Designing a minibinder against a Rhodobacterales 3'-5' exonuclease

The target is a 3'-5' exonuclease from Rhodobacterales, possibly a single domain of it.

Target sequence: MFPDRESELVALSQWAQLLRSDGIEPDEIAVLVRSEELVEEFSDFDKFVLLPMHEAKGAEFRAVAVAALDHDKLPDEGRIYAARDEPQLDEVMATERHLLYVAATRARDHLWLSGVEPISEFLADILEAAARS

Starting binder sequence: SKERLKELVERAFLLFLIQWAKDNGELSDYYFEITGFKGAKKAYNEFMEELEETDDPEEMEEIVERFFDEFGLYDDYEELYEELEEVLE

Predicted complex (target, then binder):
């Protein structure tokens, strides 16, 4: 994963440019991040469909990037801290993990997953699964 | 419940895409990129539509088992097997 946000943004920009050169239009490319604060950090991508993950449910895009999959961004730290007991925490972890799966499955033909080190445990789990097979 | 089955199928499809990319794409040290899965996504969408159209537990089980079989998920994803059995019980 990326050493810093600037590196992630540069690489994502290059990926989006390759899609554009292949004829994929800006409204066919979604950039999904966990929060409105992250939407602001990714504002260079506002010519594409730039949304928080939860707003993409029910939609599909030819290409989807799910970005900023960092350890303190997914699961959302605010929700972790607000959980008052173990059952609430388990629910937060499950629903946050599900947001990743929903975001990724909005893609029809191109999918990008990235984060800044240290990465989200949910992304790490996915990468470990890929390495094992 | 249907919601749990749908969540399981969504997770399973992402794991399928990751396996597919290993065989057909490139994994980077910095990002994970997958292309060319339009056909698999179409099949996945058809299974999700079938699942949405029924509330019969036996039909839902048959649909999810066909999805796992068609996508080859039984061989590589033991944790998904355990969860599927729990949801179907």
């Amino acid at each position: 994963m990326f050493p810093d946000r600037e590196s992630e943004l540069v690489a994502l920009s290059q990926w989006a440019q390759l899609l554009r050169s292949d004829g994929i239009e800006p409204d066919e490319i979604a950039v999904l991040v966990r929060s409105e604060e992250l939407v602001e950090e990714f504002s260079d991508f506002d010519k594409f469909v730039l949304l928080p993950m939860h707003e993409a449910k029910g939609a599909e895009f030819r290409a989807v990037a799910v970005a900023a999959l960092d350890h303190d961004k997914l699961p959302d730290e605010g929700r972790i801290y607000a959980a008052r007991d173990e059952p609430q925490l388990d629910e937060v972890m499950a629903t946050e993990r599900h947001l990743l799966y929903v975001a990724a499955t909005r893609a029809r033909d191109h999918l990008w997953l990235s984060g800044v080190e240290p990465i989200s445990e949910f992304l790490a789990d996915i990468l470990e699964a890929a390495a094992r097979s | 419940s249907k919601e749990r089955l749908k969540e399981l199928v969504e997770r399973a499809f992402l794991l399928f895409l990751i396996q597919w990319a290993k065989d057909n794409g490139e994994l980077s040290d910095y990002y994970f990129e997958i292309t060319g899965f339009k056909g698999a996504k179409k099949a996945y969408n058809e299974f999700m539509e079938e699942l949405e159209e029924t509330d019969d537990p036996e039909e839902m089980e048959e649909i999810v088992e066909r999805f796992f079989d068609e996508f080859g998920l039984y061989d590589d994803y033991e944790e998904l097997y355990e969860e599927l059995e729990e949801v179907l019980e």

All structures here are computed rather than measured, so every effect on binding is a prediction.

1. Relative to the starting design, the K22->L variant is predicted to bind worse. Binder K22, in the first helix, hydrogen bonds to the backbone of target A130 and A131. Leucine can only rest against A130, and the loss of the polar link likely outweighs that packing. The starting design remains the current lead.

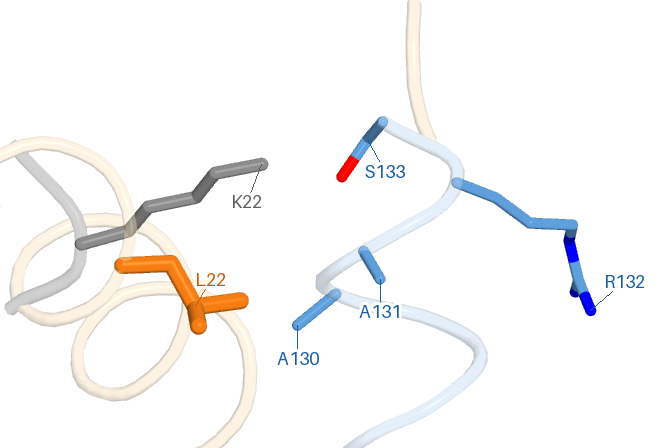
K22->L beside target A130, A131 and S133, with the old side chain gray, the new one orange and target residues blue. Dashes in these pictures mark polar contacts in a single prediction; only those that persist from model to model count as bonds in the text.

2. The variant with L15->A and L17->I is predicted to lose much of its affinity, and it yields no reliable model of the complex. These leucines of the binder's first helix only graze target A129 and L111, respectively, so their contacts do not explain the drop. Neither mutation is kept.

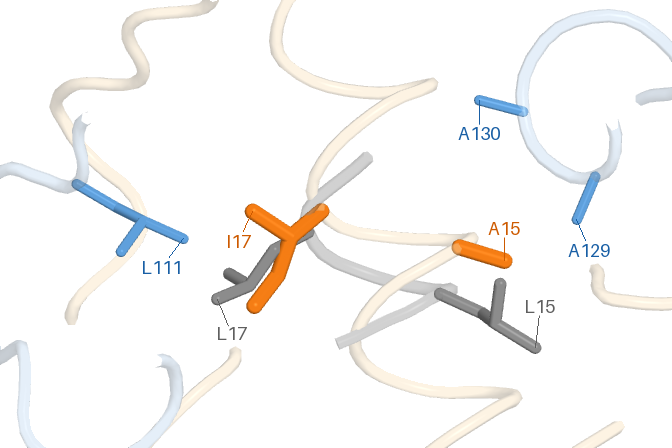
L15->A and L17->I near target L111, A129 and A130.

3. With Y31->M, the binder is expected to bind more weakly than the current lead. Y31 lies in the binder's second strand and packs against target F2 and W112. Methionine touches the same residues, which suggests that a flat ring fits these aromatic partners better than a flexible chain does. Tyrosine stays.

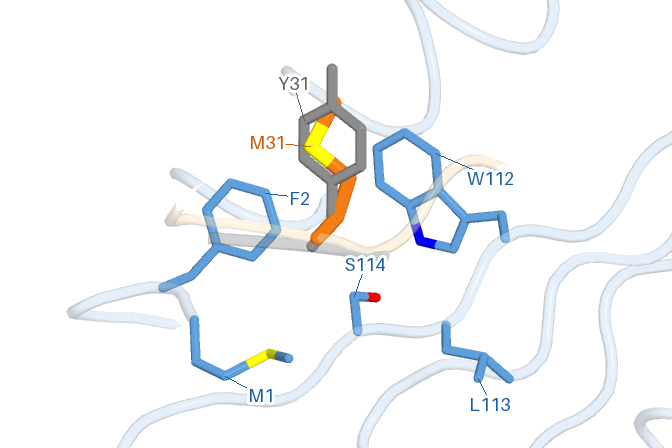
Y31->M beside target F2 and W112.

4. Y30->V seems to diminish predicted affinity sharply. Binder Y30, in the loop just before the second strand, lies against target F2 and P3, and with valine the binder has no dependable placement on the target. A short, branched side chain may be unable to cover the same surface. The mutation is dropped.

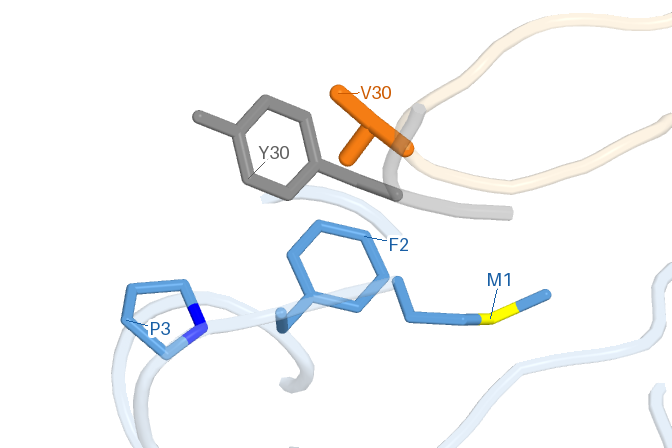
Y30->V near target M1, F2 and P3.

5. Relative to the current lead, the variant combining L15->I, D29->S and T35->S is predicted to bind better. In the binder's first helix, L15 hardly reaches target A129, whereas isoleucine packs against I126, A129 and A130, a nonpolar patch on the target's last helix. Binder S29 preserves the loop's backbone hydrogen bond to target M1, and S35, in the strand, adds a hydrogen bond to target H110 while still packing on it.

Nearby, binder R11 gains a hydrogen bond to target Y101, although binder L14 loses touch with that ring and K22 gives up its bond to target A130. The benefit cannot be assigned to one mutation, and all three pass into the new lead.

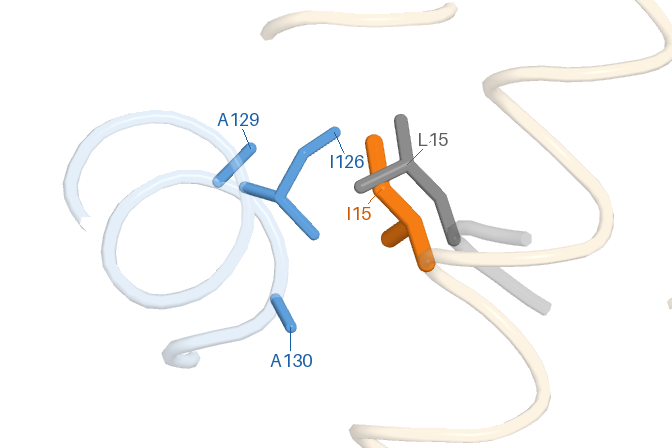
L15->I beside target I126, A129 and A130.

6. The variant with I18->F, K41->Y and E79->R is predicted to lose a great deal of affinity, with no trustworthy model of the complex. In the lead, binder I18 packs on target L127 and A130, while E79 only brushes target A129. K41, in the binder's second helix, forms a salt bridge with target E60, hydrogen bonds to the backbone of T105 and A107, and lies along R108. Tyrosine cannot supply that charge, and phenylalanine may crowd position 18, but the effects are not separated. All three are discarded.

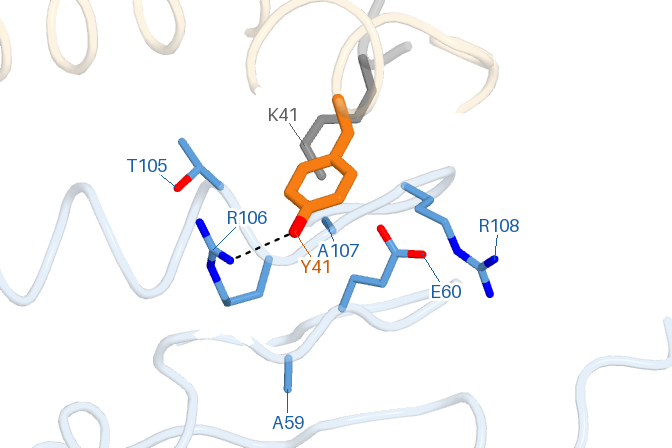
K41->Y near target E60, T105, A107 and R108.

7. Carrying E7->Q, Q19->N and Y77->A, the binder is expected to bind more weakly than the current lead. In its first helix, Q7 packs on target H98 as glutamate did, and N19 packs on target A130 and hydrogen bonds to S133, where glutamine had little contact. Binder loop position 77 has no stable partner before or after. The hydrogen bond from binder S35 to target H110 disappears, but the contacts at the mutated sites leave the decline unexplained. The lead is unchanged.

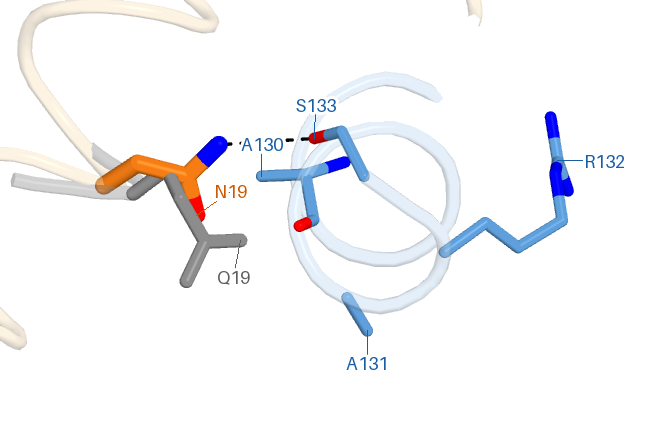
Q19->N beside target A130, A131 and S133.

8. Pairing E7->D with R11->K seems to diminish predicted affinity. Binder D7 adds a hydrogen bond to target H98. One helical turn away, however, binder R11 had hydrogen bonded to target Y101 and packed on Y101 and I126, and lysine retains only the packing on Y101. Arginine's longer reach and broad, flat tip may suit this site better, though the mutations are not separated. Neither is kept.

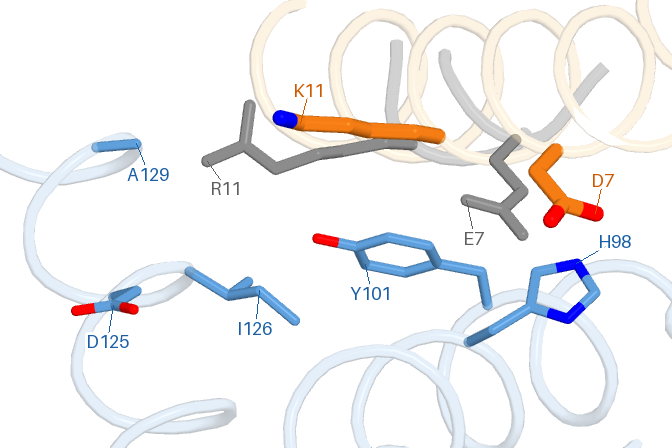
R11->K and E7->D near target H98, Y101 and I126.

9. Relative to the current lead, the variant with E7->D and F37->M is predicted to bind far worse. F37, in the loop after the binder's second strand, packs against the target stretch from A107 to L111, and its backbone hydrogen bonds to D109. M37 holds no lasting contact, and the binder shifts: D7 leaves target H98 for a salt bridge with R97. This rearrangement hints that the ring anchors the binder, although two mutations are involved. Both are rejected.

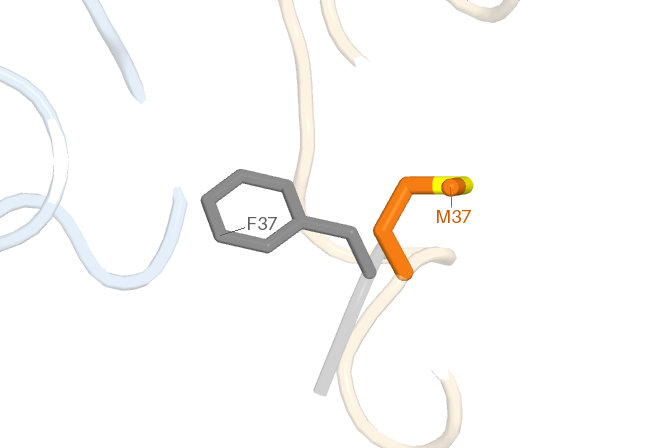
F37->M with the old binder overlaid on the new pose, and no target residue close enough to be drawn.

10. The variant with E10->M and I34->V is predicted to gain affinity. Binder E10, in the first helix, hydrogen bonds to target H98. Methionine instead packs against Y101, V102 and T105 of the same target helix, while binder E7 takes over hydrogen bonding to H98. In the binder's strand, V34 keeps the backbone pairing with target L111 but loses isoleucine's packing on it. Covering a largely nonpolar patch with methionine is a plausible source of the gain, though it is not tested alone. This variant becomes the current lead.

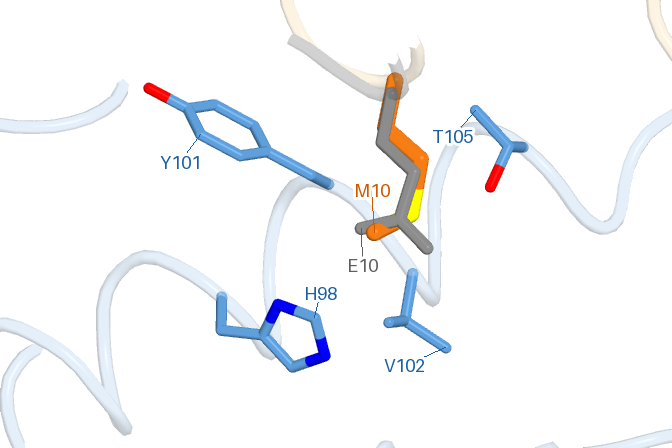
E10->M beside target H98, Y101, V102 and T105.

11. With I18->W, the binder is expected to bind more weakly than the current lead. Binder I18 packs against target I126, L127 and A130, and tryptophan keeps only the latter two. Farther along the binder helix, the hydrogen bonds from E7 to target H98 and from R11 to target Y101 are lost. The bulky ring may disturb how the helix sits, which would also fit the phenylalanine of variant 6. Isoleucine stays.

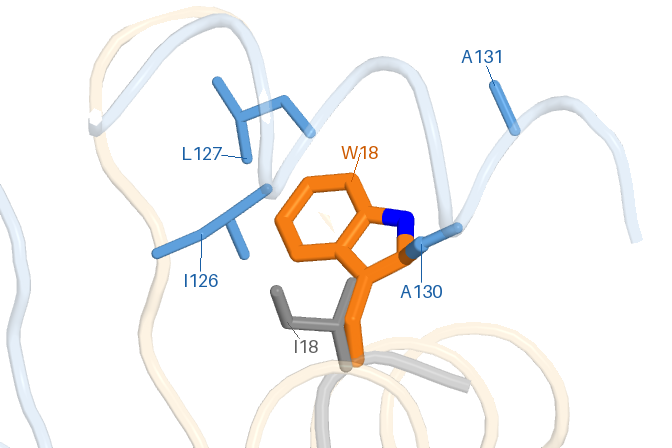
I18->W beside target I126, L127 and A130.

12. Y31->R seems to diminish predicted affinity. Arginine still lies against target F2 and W112, while binder S35, along the same strand, loses its hydrogen bond to target H110. As with methionine in variant 3, reaching these aromatic residues is apparently less useful than meeting them with a ring. Tyrosine is retained.

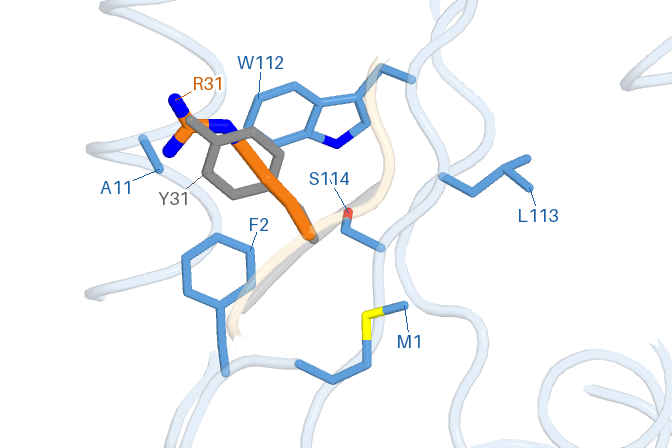
Y31->R beside target F2 and W112.

13. Relative to the current lead, the variant with F32->L and K38->M is predicted to bind about the same. In the binder's strand, leucine reproduces phenylalanine's packing and backbone pairing with target L113. At the start of the binder's second helix, methionine likewise keeps the packing and backbone hydrogen bond that lysine made with target D109. Unless their effects cancel, neither the ring nor the charge appears essential. The lead stands.

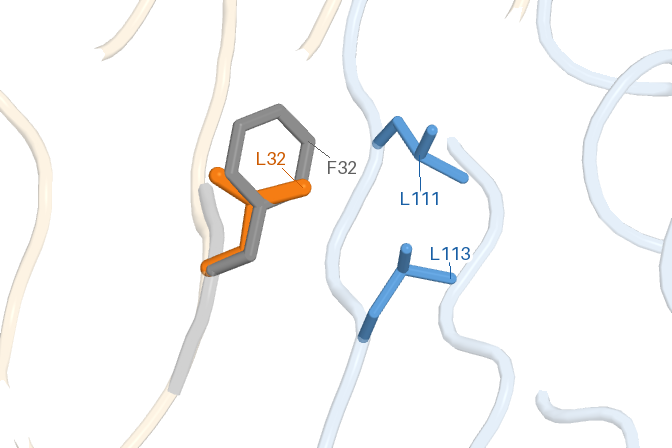
F32->L beside target L111 and L113.

14. The F32->M variant is predicted to gain affinity. Methionine keeps the packing and backbone pairing with target L113 and also reaches L111. Its flexible, unbranched chain may fit these leucines in a way that neither phenylalanine nor leucine does. In the preceding binder loop, S29 loses its backbone hydrogen bond to target M1, and Y30 forms one with target G115. The mutation is carried forward in the new lead.

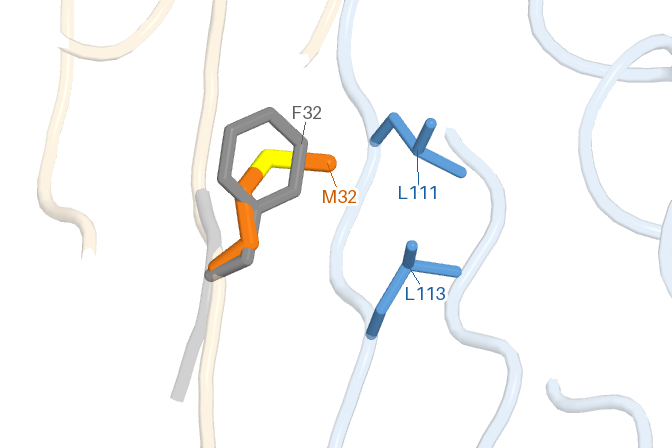
F32->M beside target L111 and L113.

15. With F37->M alone, the binder is expected to bind much more weakly than the current lead. Methionine still touches target A107 through H110 but, unlike phenylalanine, misses L111. Other links also go, including binder Y30 to target G115 and binder E33 to target W112. The rigid ring likely fills this site and steadies the adjoining strand, and its removal could be enough to account for variant 9. Phenylalanine stays.

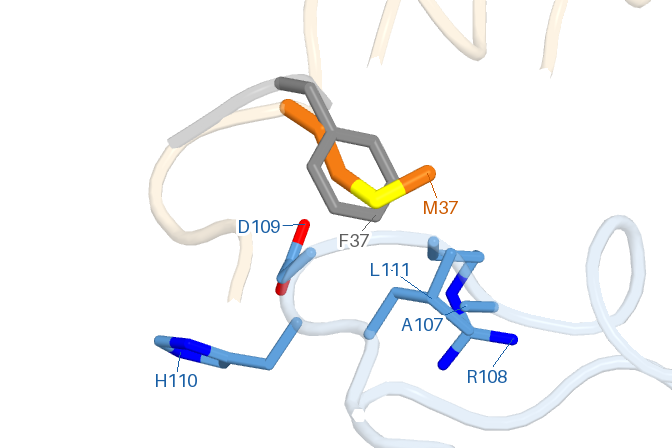
F37->M beside the target stretch from A107 to L111.

16. Combining Y31->M and F37->M seems to diminish predicted affinity greatly. Binder M31 keeps tyrosine's contacts with target F2 and W112, while M37 again misses target L111 and now lacks the backbone hydrogen bond to D109. A new salt bridge between binder R11 and target D125 does not make up the difference. Each mutation is unfavorable alone, and neither is kept here.

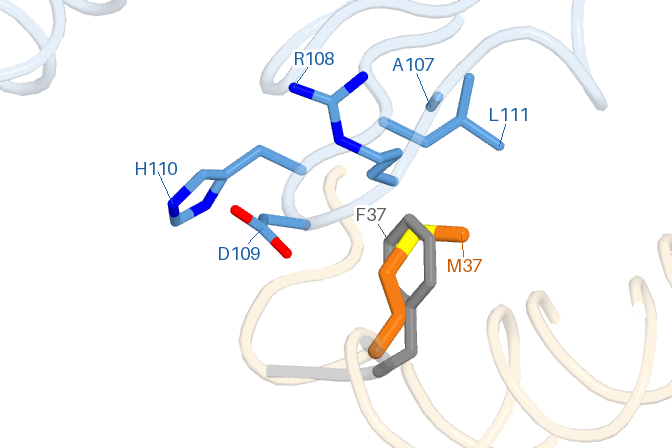
F37->M near target A107, R108, D109, H110 and L111.

17. Relative to the current lead, the variant with R11->K, Q19->M and L27->F is predicted to bind worse. Binder K11 and M19 still pack on target Y101 and A130, respectively, but lose the hydrogen bonds their predecessors made to Y101 and the A130 backbone. In the binder's first strand, F27 packs on target L127, which leucine only skimmed. The added packing may not repay the lost polar contacts. R11->K again appears in an unfavorable combination without being isolated, and the lead is unchanged.

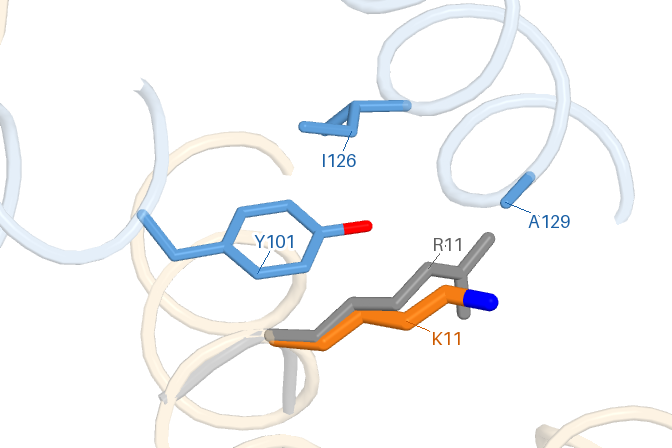
R11->K near target Y101, I126 and A129.

18. The variant with Y31->M and E85->L is predicted to lose much of its affinity. Binder M31 contacts target F2 and W112 as tyrosine did, but its neighbors Y30 and E33 lose their links to target G115 and W112. Position 85, in the binder's last helix, has no persistent target contact with either side chain. Losing the ring likely contributes, though the contacts do not show why the drop exceeds that of variant 3. Both mutations are dropped.

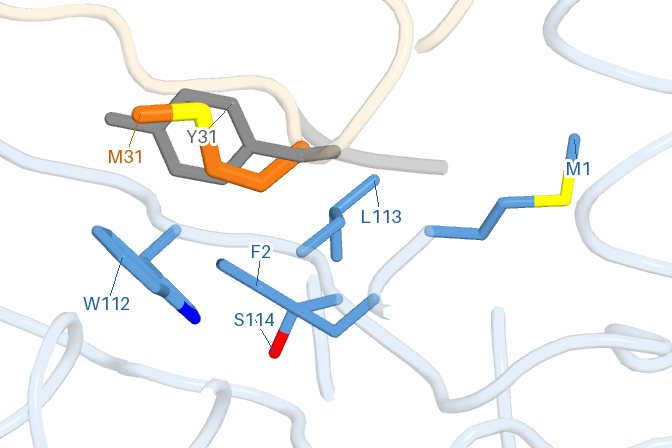
Y31->M near target F2, W112 and L113.

19. With E33->S, the binder is expected to bind about as strongly as the current lead. E33, in the binder's second strand, packs against target W15 and W112, which serine scarcely touches. That packing apparently contributes little. With no clear gain, glutamate stays.

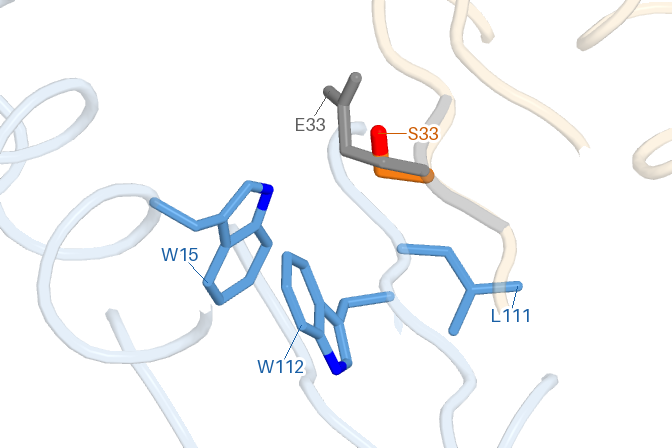
E33->S near target W15, L111 and W112.

The best design overall is variant 14, which is predicted to bind far better than the starting design. It carries E10->M, L15->I, D29->S, F32->M, I34->V and T35->S.

Final binder sequence: SKERLKELVMRAFLIFLIQWAKDNGELSSYYMEVSGFKGAKKAYNEFMEELEETDDPEEMEEIVERFFDEFGLYDDYEELYEELEEVLE

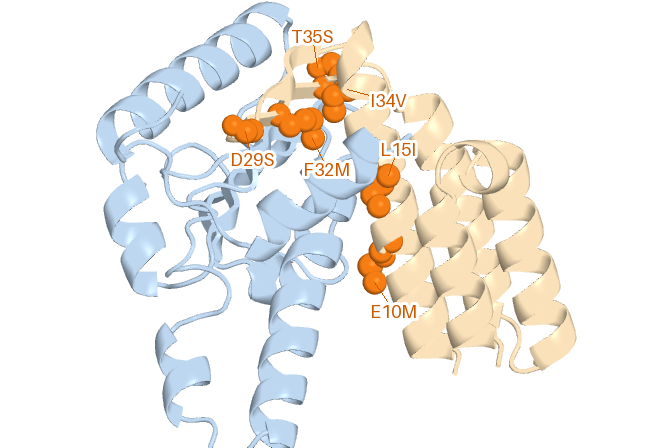
The whole final complex, with the target pale blue, the binder pale orange and the side chains that differ from the start as orange spheres.

For this target, the predictions favor a binder helix with moderately sized nonpolar side chains. Binder M10 and L14 cover the region around target Y101, while I15 and I18 cover the patch formed by target I126, L127, A129 and A130. The favored design flanks this packing with hydrogen bonds from binder E7 to target H98, R11 to target Y101, and Q19 to the backbone of target A130.

The predictions also favor a binder strand that pairs through its backbone with target L111 and L113, with flexible M32 packing on both leucines and S35 hydrogen bonding to target H110. Three aromatic binder residues frame this pairing: Y30, which in the final model meets target M1, G115, E117 and I119; Y31, against target F2 and W112; and F37, against target A107 to L111. Beyond them, binder K41 offers a positive charge to target E60, although its role is never tested alone. Positions 33 and 38 appear more tolerant.

Above all, the models argue against replacing binder F37 with methionine or Y30 with valine. They also disfavor removing the ring at position 31, placing a bulky aromatic at 18, and trading lysine for leucine at 22, with less direct evidence against exchanging R11 for lysine.